# Substitutions in an antibody Fv against an Acinetobacter DUF2004 protein

The target was a DUF2004 domain-containing protein from Acinetobacter.

Target sequence: MAISMHTRAAEKESQARNALFDAISFRNSFTQVVMQFIQHHLDTIPDAYWTAHFGSPKPSTEQIIDKLELDDHYALNADDLTDDEILFHENHLDFVLPADVSIYALCVSFENGKMYSISIAN

Starting Fv, with VH and VL each numbered sequentially: VH: EVQLVQSGAEVKKPGESLKISCKGSGYIFSRSAIGWVRQMPGKGLEWMGIIFPKVGYTRYSPSFQGQVTISADKSITTAYLQWSSLKASDTAMYYCARATKRRGRGLDHWGQGTLVTVSS VL: DIVMTQTPLSSPVTLGQPASISCRSSQSLVDIIGKNRLYWLQQRPGQPPRLLIYEASNRFSGVPDRFSGSGAGTDFTLKISRVEAEDVGVYYCMQAVQAPITFGGGTKVEIK

Folding the sequences together gives this model.
């Protein structure tokens, strides 16, 4: 029965979202990478996108973090993935901008149930 | 197998409208973008713009902004390129190509092309 | 806009001999994670373009190993180690680091 697997995924997502928010609210070791992601996209994506999806041509960092989407292509049934692939995706959560307009994600990585890294991935 | 199949060749007169199509198959259509590329006779390649079919967001090259409309219909996995009023200078080959996130928006699969001829 | 400059314009090559194509960009093609967003396309006569090399040096699926890409930043090279008859066509470099996506002017490879 996979109920504990489902609960662990929800806990990891919640932990990851809290870590992204903490990085923009309090200066810590992940602040630079999170702010680099945000600033890059503010600099390179046209105002029309931000207005359409965030209600402002210049949304705050909090608004951007709040609307990041967990990439759920791994939400397909595990029938198509090896055990190693499932474990990898359970421990590497990719957060992306709405509408898939960027090749980059903020990746929050876990080891033994504990978050240890935030990076920019593609 | 990823395939992009474009609509057939068109012969038009200046001032007429036109909508050409690009049907994708063999992949999850909404998870990749579709770019449009023009090749004028005997010339190189020109990027016209890109559409992200999940939500219909489009981005145009400045040279083509306001000159064409790019759209998509997810339900039939099809992207479109459309002119409201063709000019003789629109005579060209038009390609669609898939821009996948994994290749950094590299154009990894191409349609066969649609030849558009606009003559008086 | 990033300007992409290819040389030579035409490369006549004896069958079985190497060919080398240069592509230079007006700005760095290195992205925020350190990857070179430079691509090589081949267009055989009467055919659509096809992807050969992605991200400067990676061969796309089904591309023979006689094709190789190298370079970084603003200066890139495509090499064909031993040209075959099927390699005749026009080769384009393409950048995808920023919009608008831009292409080089093309290099025609032909058998002399």
């Amino acid at each position: 029965m996979a109920i504990s697997m489902h609960t662990r995924a929800a806990e990891k997502e919640s932990q990851a979202r809290n870590a992204l928010f903490d990085a923009i609210s309090f200066r810590n070791s992940f602040t630079q990478v999170v702010m680099q992601f945000i600033q890059h996209h503010l600099d390179t994506i046209p105002d029309a996108y931000w207005t359409a999806h965030f209600g402002s041509p210049k949304p705050s960092t909090e608004q951007i973090i709040d609307k990041l989407e967990l990439d759920d292509h791994y939400a397909l049934n595990a029938d198509d993935l090896t055990d190693d692939e499932i474990l990898f995706h359970e421990n590497h959560l990719d957060f992306v901008l709405p509408a898939d307009v960027s090749i980059y994600a903020l990746c929050v990585s876990f080891e033994n149930g504990k978050m240890y890294s935030i990076s920019i991935a593609n | 197998e990823v395939q992009l199949v474009q609509s057939g060749a068109e012969v038009k007169k200046p001032g007429e409208s036109l909508k050409i199509s690009c049907k994708g198959s063999g992949y999850i259509f909404s998870r990749s973008a579709i770019g449009w590329v023009r090749q004028m006779p005997g010339k190189g390649l020109e990027w016209m713009g890109i559409i992200f079919p999940k939500v219909g967001y489009t981005r145009y090259s400045p040279s083509f902004q306001g000159q064409v409309t790019i759209s998509a219909d997810k339900s039939i996995t099809t992207a479109y390129l459309q002119w409201s009023s063709l000019k003789a200078s629109d005579t060209a080959m038009y390609y669609c190509a898939r821009a996948t996130k994994r290749r950094g928006r590299g154009l990894d699969h191409w349609g066969q092309g649609t030849l558009v001829t606009v003559s008086s | 806009d990033i300007v992409m400059t290819q040389t030579p314009l035409s490369s006549p090559v004896t069958l079985g001999q190497p060919a080398s194509i240069s592509c230079r960009s007006s700005q760095s093609l290195v992205d925020i994670i350190g990857k070179n967003r430079l691509y090589w396309l081949q267009q055989r006569p009467g055919q659509p373009p096809r992807l050969l090399i992605y991200e400067a040096s990676n061969r796309f699926s089904g591309v023979p190993d006689r094709f190789s890409g190298s370079g970084a930043g603003t200066d890139f090279t495509l090499k064909i180690s031993r040209v075959e008859a099927e390699d005749v066509g026009v080769y384009y470099c393409m950048q995808a680091v920023q919009a608008p996506i831009t292409f080089g002017g093309g290099t025609k490879v032909e058998i002399k």

All structures and outcomes described here came from computational prediction, and none was measured.

## Trial 1: VH 31 and 105

The model indicated that R to N at VH position 31, with R to H at VH position 105, weakened the interface. In the starting Fv, VH R31 lay against target H73, while VH R105 touched target I103 and hydrogen-bonded to the backbone of D100. The shorter replacements may have lacked the necessary reach, but the variant could not be placed reliably. The starting Fv remained the working design.

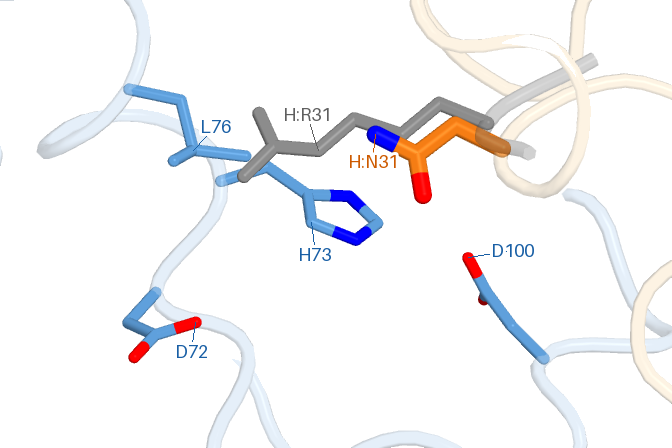
R to N at VH position 31, with the old side chain gray, the new one orange, and target D72, H73, L76 and D100 blue. Each close-up shows one of several predicted models, with close polar atoms joined by dashes; a bond that most other predictions lack is treated as absent in the text.

## Trial 2: VH 57 and VL 31

Against the working design, Y to R at VH position 57 and D to Q at VL position 31 were predicted to give a poorer binder. The ring of VH Y57 had rested against target Y49 and V101, and VL D31 had hydrogen-bonded to target Y104. Arginine may have suited that aromatic and aliphatic patch less well, although no dependable pose emerged and either substitution could have been responsible. Neither was kept.

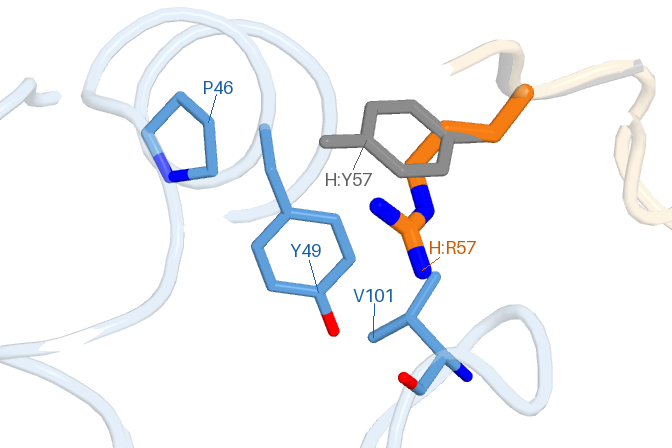
Y to R at VH position 57, overlaid on the earlier pose beside target P46, Y49 and V101.

## Trial 3: VH 52 and VL 37

Changing F to W at VH position 52 and R to N at VL position 37 was expected to weaken binding. VH F52 had covered target loop residues D100 and V101, and VL R37 had hydrogen-bonded to target N122. Crowding by the larger indole and the short reach of asparagine were both plausible causes, but the new pose was too uncertain to tell. The pair was dropped.

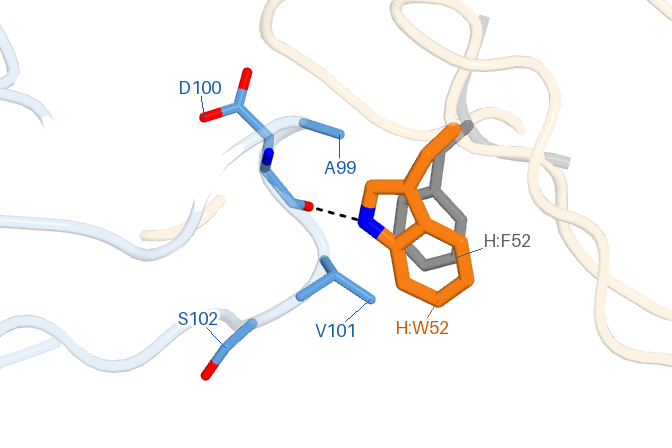
F to W at VH position 52, with target A99, D100, V101 and S102.

## Trial 4: VH 55 and 105

In the model, V to E at VH position 55 and R to L at VH position 105 greatly strengthened the interface. VH V55 had touched target H53 and A99; glutamate retained only A99 and approached the like charge of target E69. In CDR-H3, L105 gave up arginine's hydrogen bond to the target D100 backbone but stayed against target I103. Nearby, VH K101 gained a hydrogen bond to the target S102 backbone.

Leucine is a natural nonpolar partner for isoleucine, and both substitutions lowered the charge of a very basic set of loops. Either effect might have helped, but their contributions were not separated. This variant became the working design.

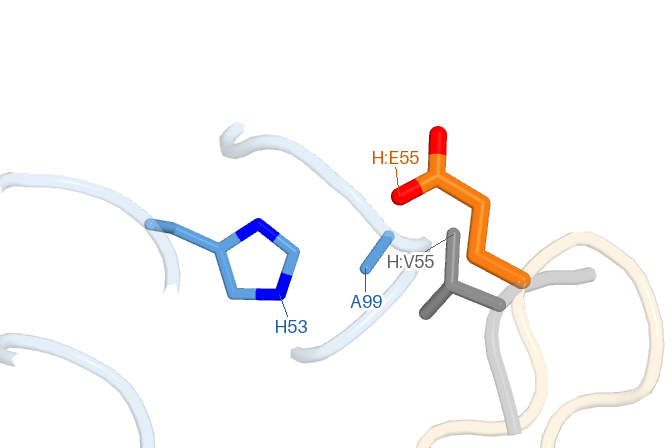
V to E at VH position 55, with target H53 and A99.

## Trial 5: VH 28 and 52

I to D at VH position 28 and F to Y at VH position 52 were predicted to leave a far poorer binder than the working design. VH I28 had grazed target L76, whereas aspartate found no lasting partner. The ring at VH 52 moved from target D100 to V101, hydrogen-bonding to its backbone.

Contacts also shifted elsewhere. VH R102 engaged target D71 and V96, and VL E55 bonded to target N122. However, VH K101 lost its hydrogen bonds to target S102 and N122, and VH L105 left target I103. These losses may have outweighed the gains, and the pair was set aside.

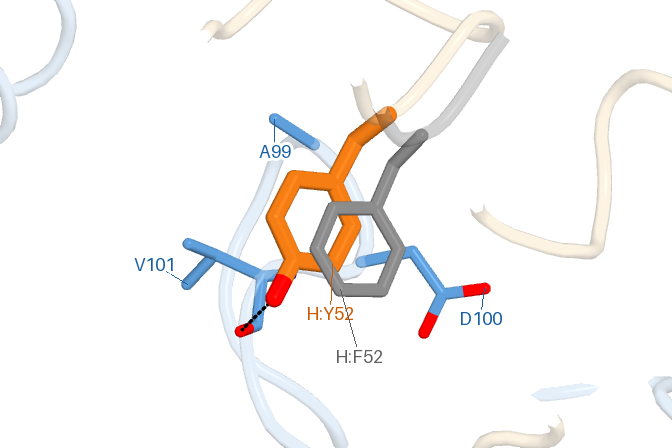
F to Y at VH position 52, with target A99, D100 and V101.

## Trial 6: VH 100

Changing T to E at VH position 100 was expected to yield a weaker binder. Neither residue held a steady target contact, yet the neighbors changed partners. VH R102 formed salt bridges with target D71 and D100, and VH K101 traded its hydrogen bonds to target S102 and N122 for the D100 backbone. VH L105 again lost target I103. The recurring losses suggested that the arrangement of CDR-H3 mattered more than additional salt bridges. Threonine was retained.

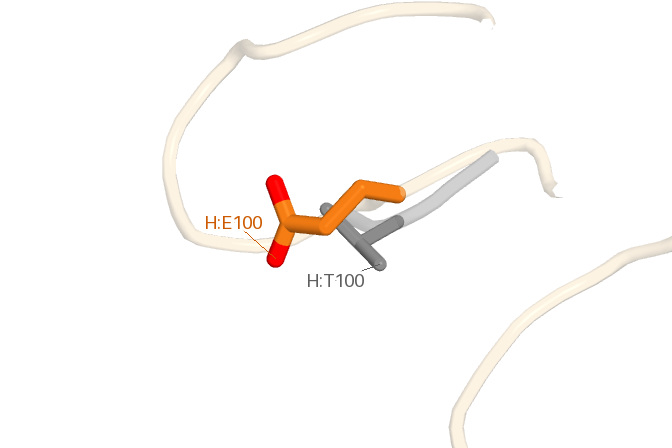
T to E at VH position 100, with no target residue near enough to draw.

## Trial 7: VL 31

According to the model, D to L at VL position 31 severely weakened the interface. This CDR-L1 aspartate had both leaned against target Y104 and hydrogen-bonded to it. Leucine has a similar branched shape but cannot accept a side-chain hydrogen bond, which may explain why the variant had no reliable pose. It was not carried forward.

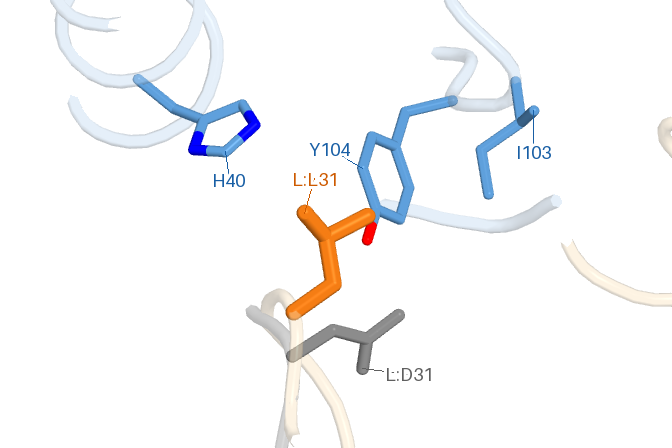
D to L at VL position 31, overlaid on the earlier pose beside target H40, I103 and Y104.

## Trial 8: VL 99

Relative to the working design, A to F at VL position 99 was predicted to make a better binder. Neither side chain at this CDR-L3 position consistently reached the target. Elsewhere, the backbone of VL I32 gained a hydrogen bond to target Q36, VH E55 no longer sat near target E69, and VH F52 lost contact with target D100. The benefit was presumably indirect, perhaps arising as the larger ring adjusted neighboring loops. Phenylalanine joined the working design.

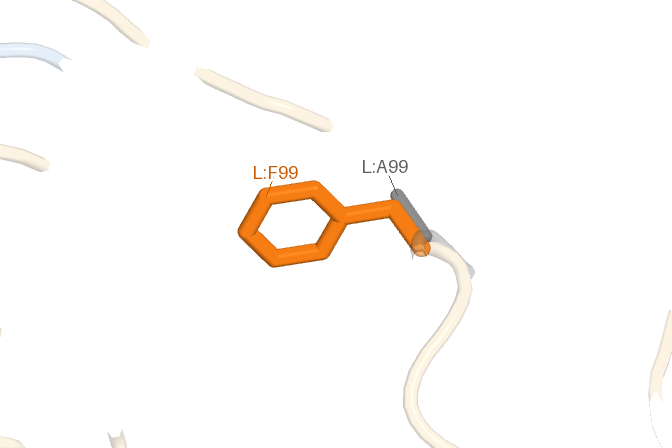
A to F at VL position 99, with no target residue within drawing range.

## Trial 9: VL 31

Changing D to V at VL position 31 was expected to produce a much weaker binder. Like leucine, valine could not reproduce aspartate's hydrogen bond to target Y104, and the variant's placement was again uncertain. Similar results from nonpolar side chains of different sizes pointed to a need for polar recognition here. Aspartate stayed.

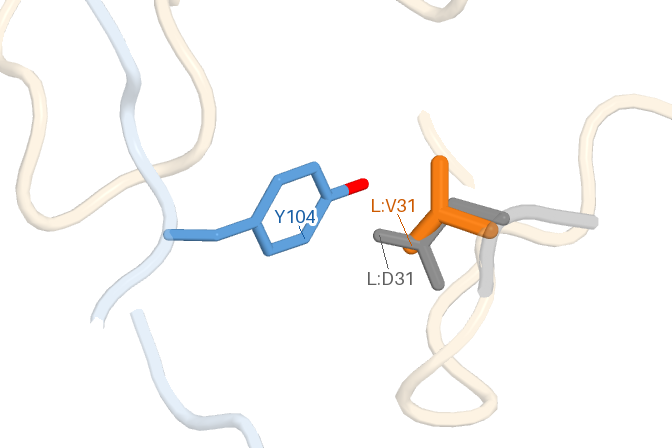
D to V at VL position 31, overlaid on the earlier pose beside target Y104.

## Trial 10: VH 104 and VL 35

The model indicated that G to F at VH position 104, with K to N at VL position 35, greatly weakened the interface. VH G104 had only brushed target I103 and N122, and phenylalanine made fuller contact with I103. However, the hydrogen bond from VL K35 to target N122 gave way to a glancing touch, and the VH R102 backbone also released N122.

VH E55 and K101 gained hydrogen bonds to target H53 and the D100 backbone, respectively, although E55 again approached target E69. A looser hold on N122 or the loss of glycine's flexibility could have explained the result. Both substitutions were discarded.

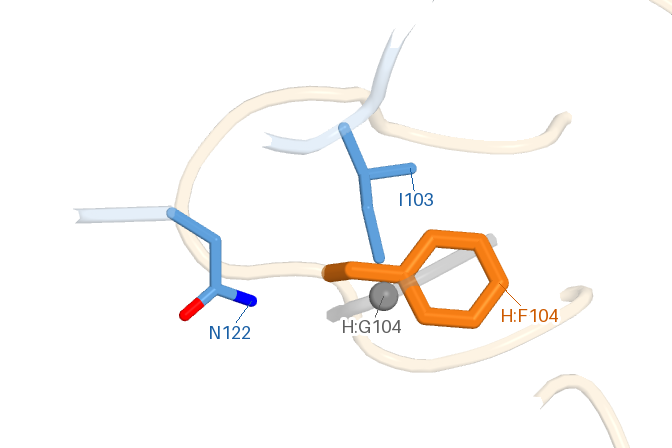
G to F at VH position 104, with target I103 and N122.

## Trial 11: VH 53 and 102

P to N at VH position 53 and R to Q at VH position 102 were predicted to improve on the working design's binding. VH 53 had no persistent target contact before or after. The backbone of VH R102 had hydrogen-bonded to target N122, which glutamine merely skimmed. The contacts therefore did not explain the gain. Both substitutions entered the working design.

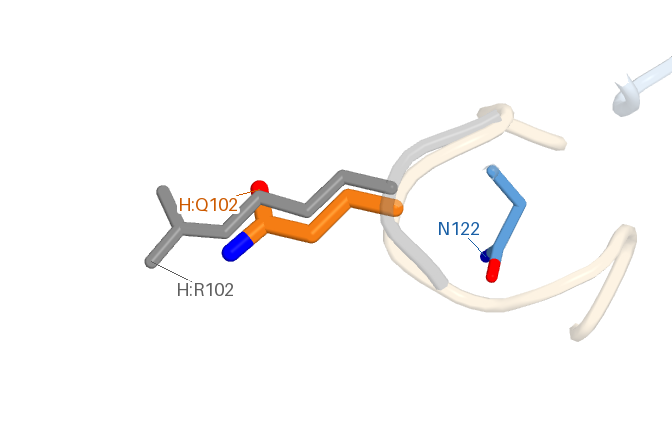
R to Q at VH position 102, with target N122.

## Trial 12: VH 52 and VL 32

Changing F to Y at VH position 52 and I to L at VL position 32 was expected to weaken binding. Tyrosine preserved the contact with target V101 and added a hydrogen bond to its backbone. Leucine remained against target H40, Y104 and I120, but simple contact replaced the backbone hydrogen bond to Q36. Tyrosine at VH 52 had now appeared in two poorer variants, though never alone. Neither substitution was adopted.

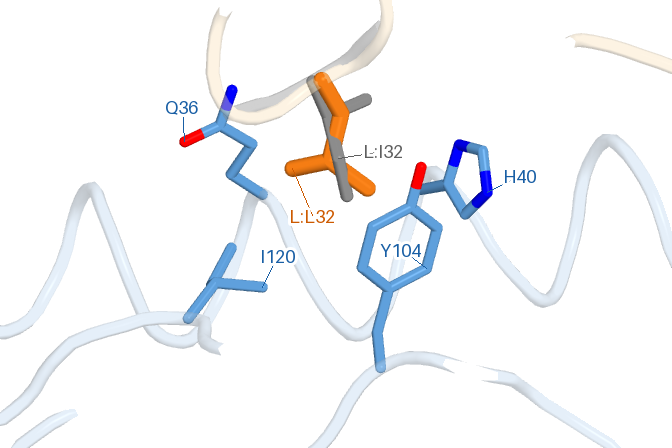
I to L at VL position 32, with target Q36, H40, Y104 and I120.

## Trial 13: VH 31 and VL 37

In the model, R to K at VH position 31 and R to T at VL position 37 weakened the interface. By this stage VH R31 formed a salt bridge with target D71 as well as touching H73. Lysine stayed against H73 and bonded to its backbone but lost the bridge, while VL T37 lost arginine's hydrogen bond to target N122. New contacts from VH K54 to target D100 and VL I33 to target N122 apparently did not compensate. Both arginines were kept.

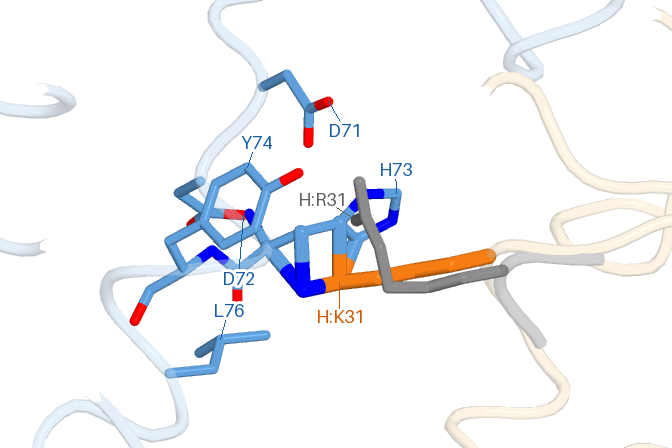
R to K at VH position 31, with target D71, D72, H73, Y74 and L76.

## Trial 14: VH 57

Against the working design, Y to H at VH position 57 was predicted to give a poorer binder. Histidine still met target Y49 and V101 and added a hydrogen bond to target H53. Its smaller, more polar ring probably covered this patch less effectively, at a cost the new bond did not repay. Tyrosine was retained.

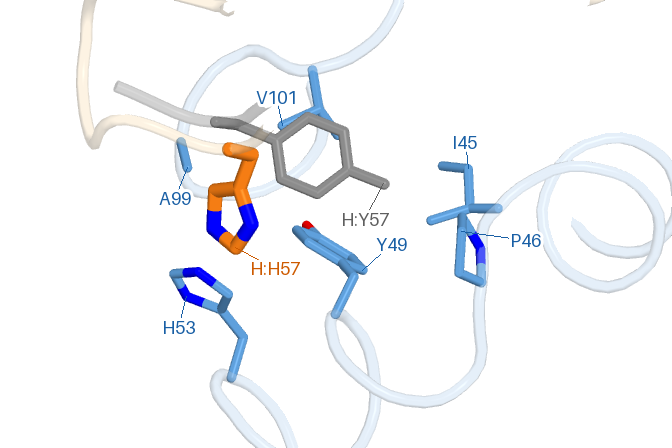
Y to H at VH position 57, with target residues including Y49, H53 and V101.

## What the target favored

The best design came from trial 11, with a confidently modelled interface and far better predicted binding than the start. In VH it carried P to N at position 53, V to E at 55, R to Q at 102 and R to L at 105. In VL it carried A to F at position 99.

Final sequence: VH: EVQLVQSGAEVKKPGESLKISCKGSGYIFSRSAIGWVRQMPGKGLEWMGIIFNKEGYTRYSPSFQGQVTISADKSITTAYLQWSSLKASDTAMYYCARATKQRGLGLDHWGQGTLVTVSS VL: DIVMTQTPLSSPVTLGQPASISCRSSQSLVDIIGKNRLYWLQQRPGQPPRLLIYEASNRFSGVPDRFSGSGAGTDFTLKISRVEAEDVGVYYCMQAVQFPITFGGGTKVEIK

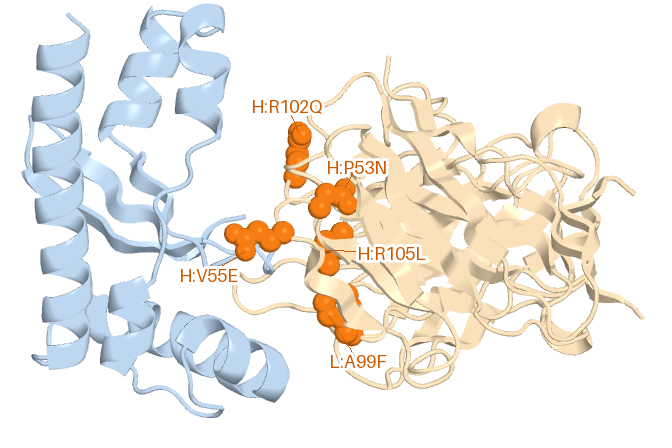
The whole final complex, with the target pale blue, the binder pale orange and side chains differing from the start as orange spheres.

In VL, the predictions favored aspartate at 31 for target Y104, isoleucines at 32 and 33 against target Y104 and I120, and long hydrogen-bond donors at 35 and 37 for target N122.

In VH, they favored the aromatic rings of F52 and Y57 around target V101, and nonpolar L105 against target I103. Basic VH residues R31, K54 and K101 paired with target D71, E69 and D100, respectively, while VH R59 bonded to the target T44 backbone. VH E55 and L105 were supported only as a pair, as were VH N53 and Q102, whereas VL F99 helped on its own without steady target contact.

The predictions disfavored nonpolar residues at VL 31, histidine at VH 57, and variants that shortened the VL donors to target N122 or drew VH L105 away from target I103. Added hydrogen bonds or salt bridges were not in themselves enough to improve predicted binding.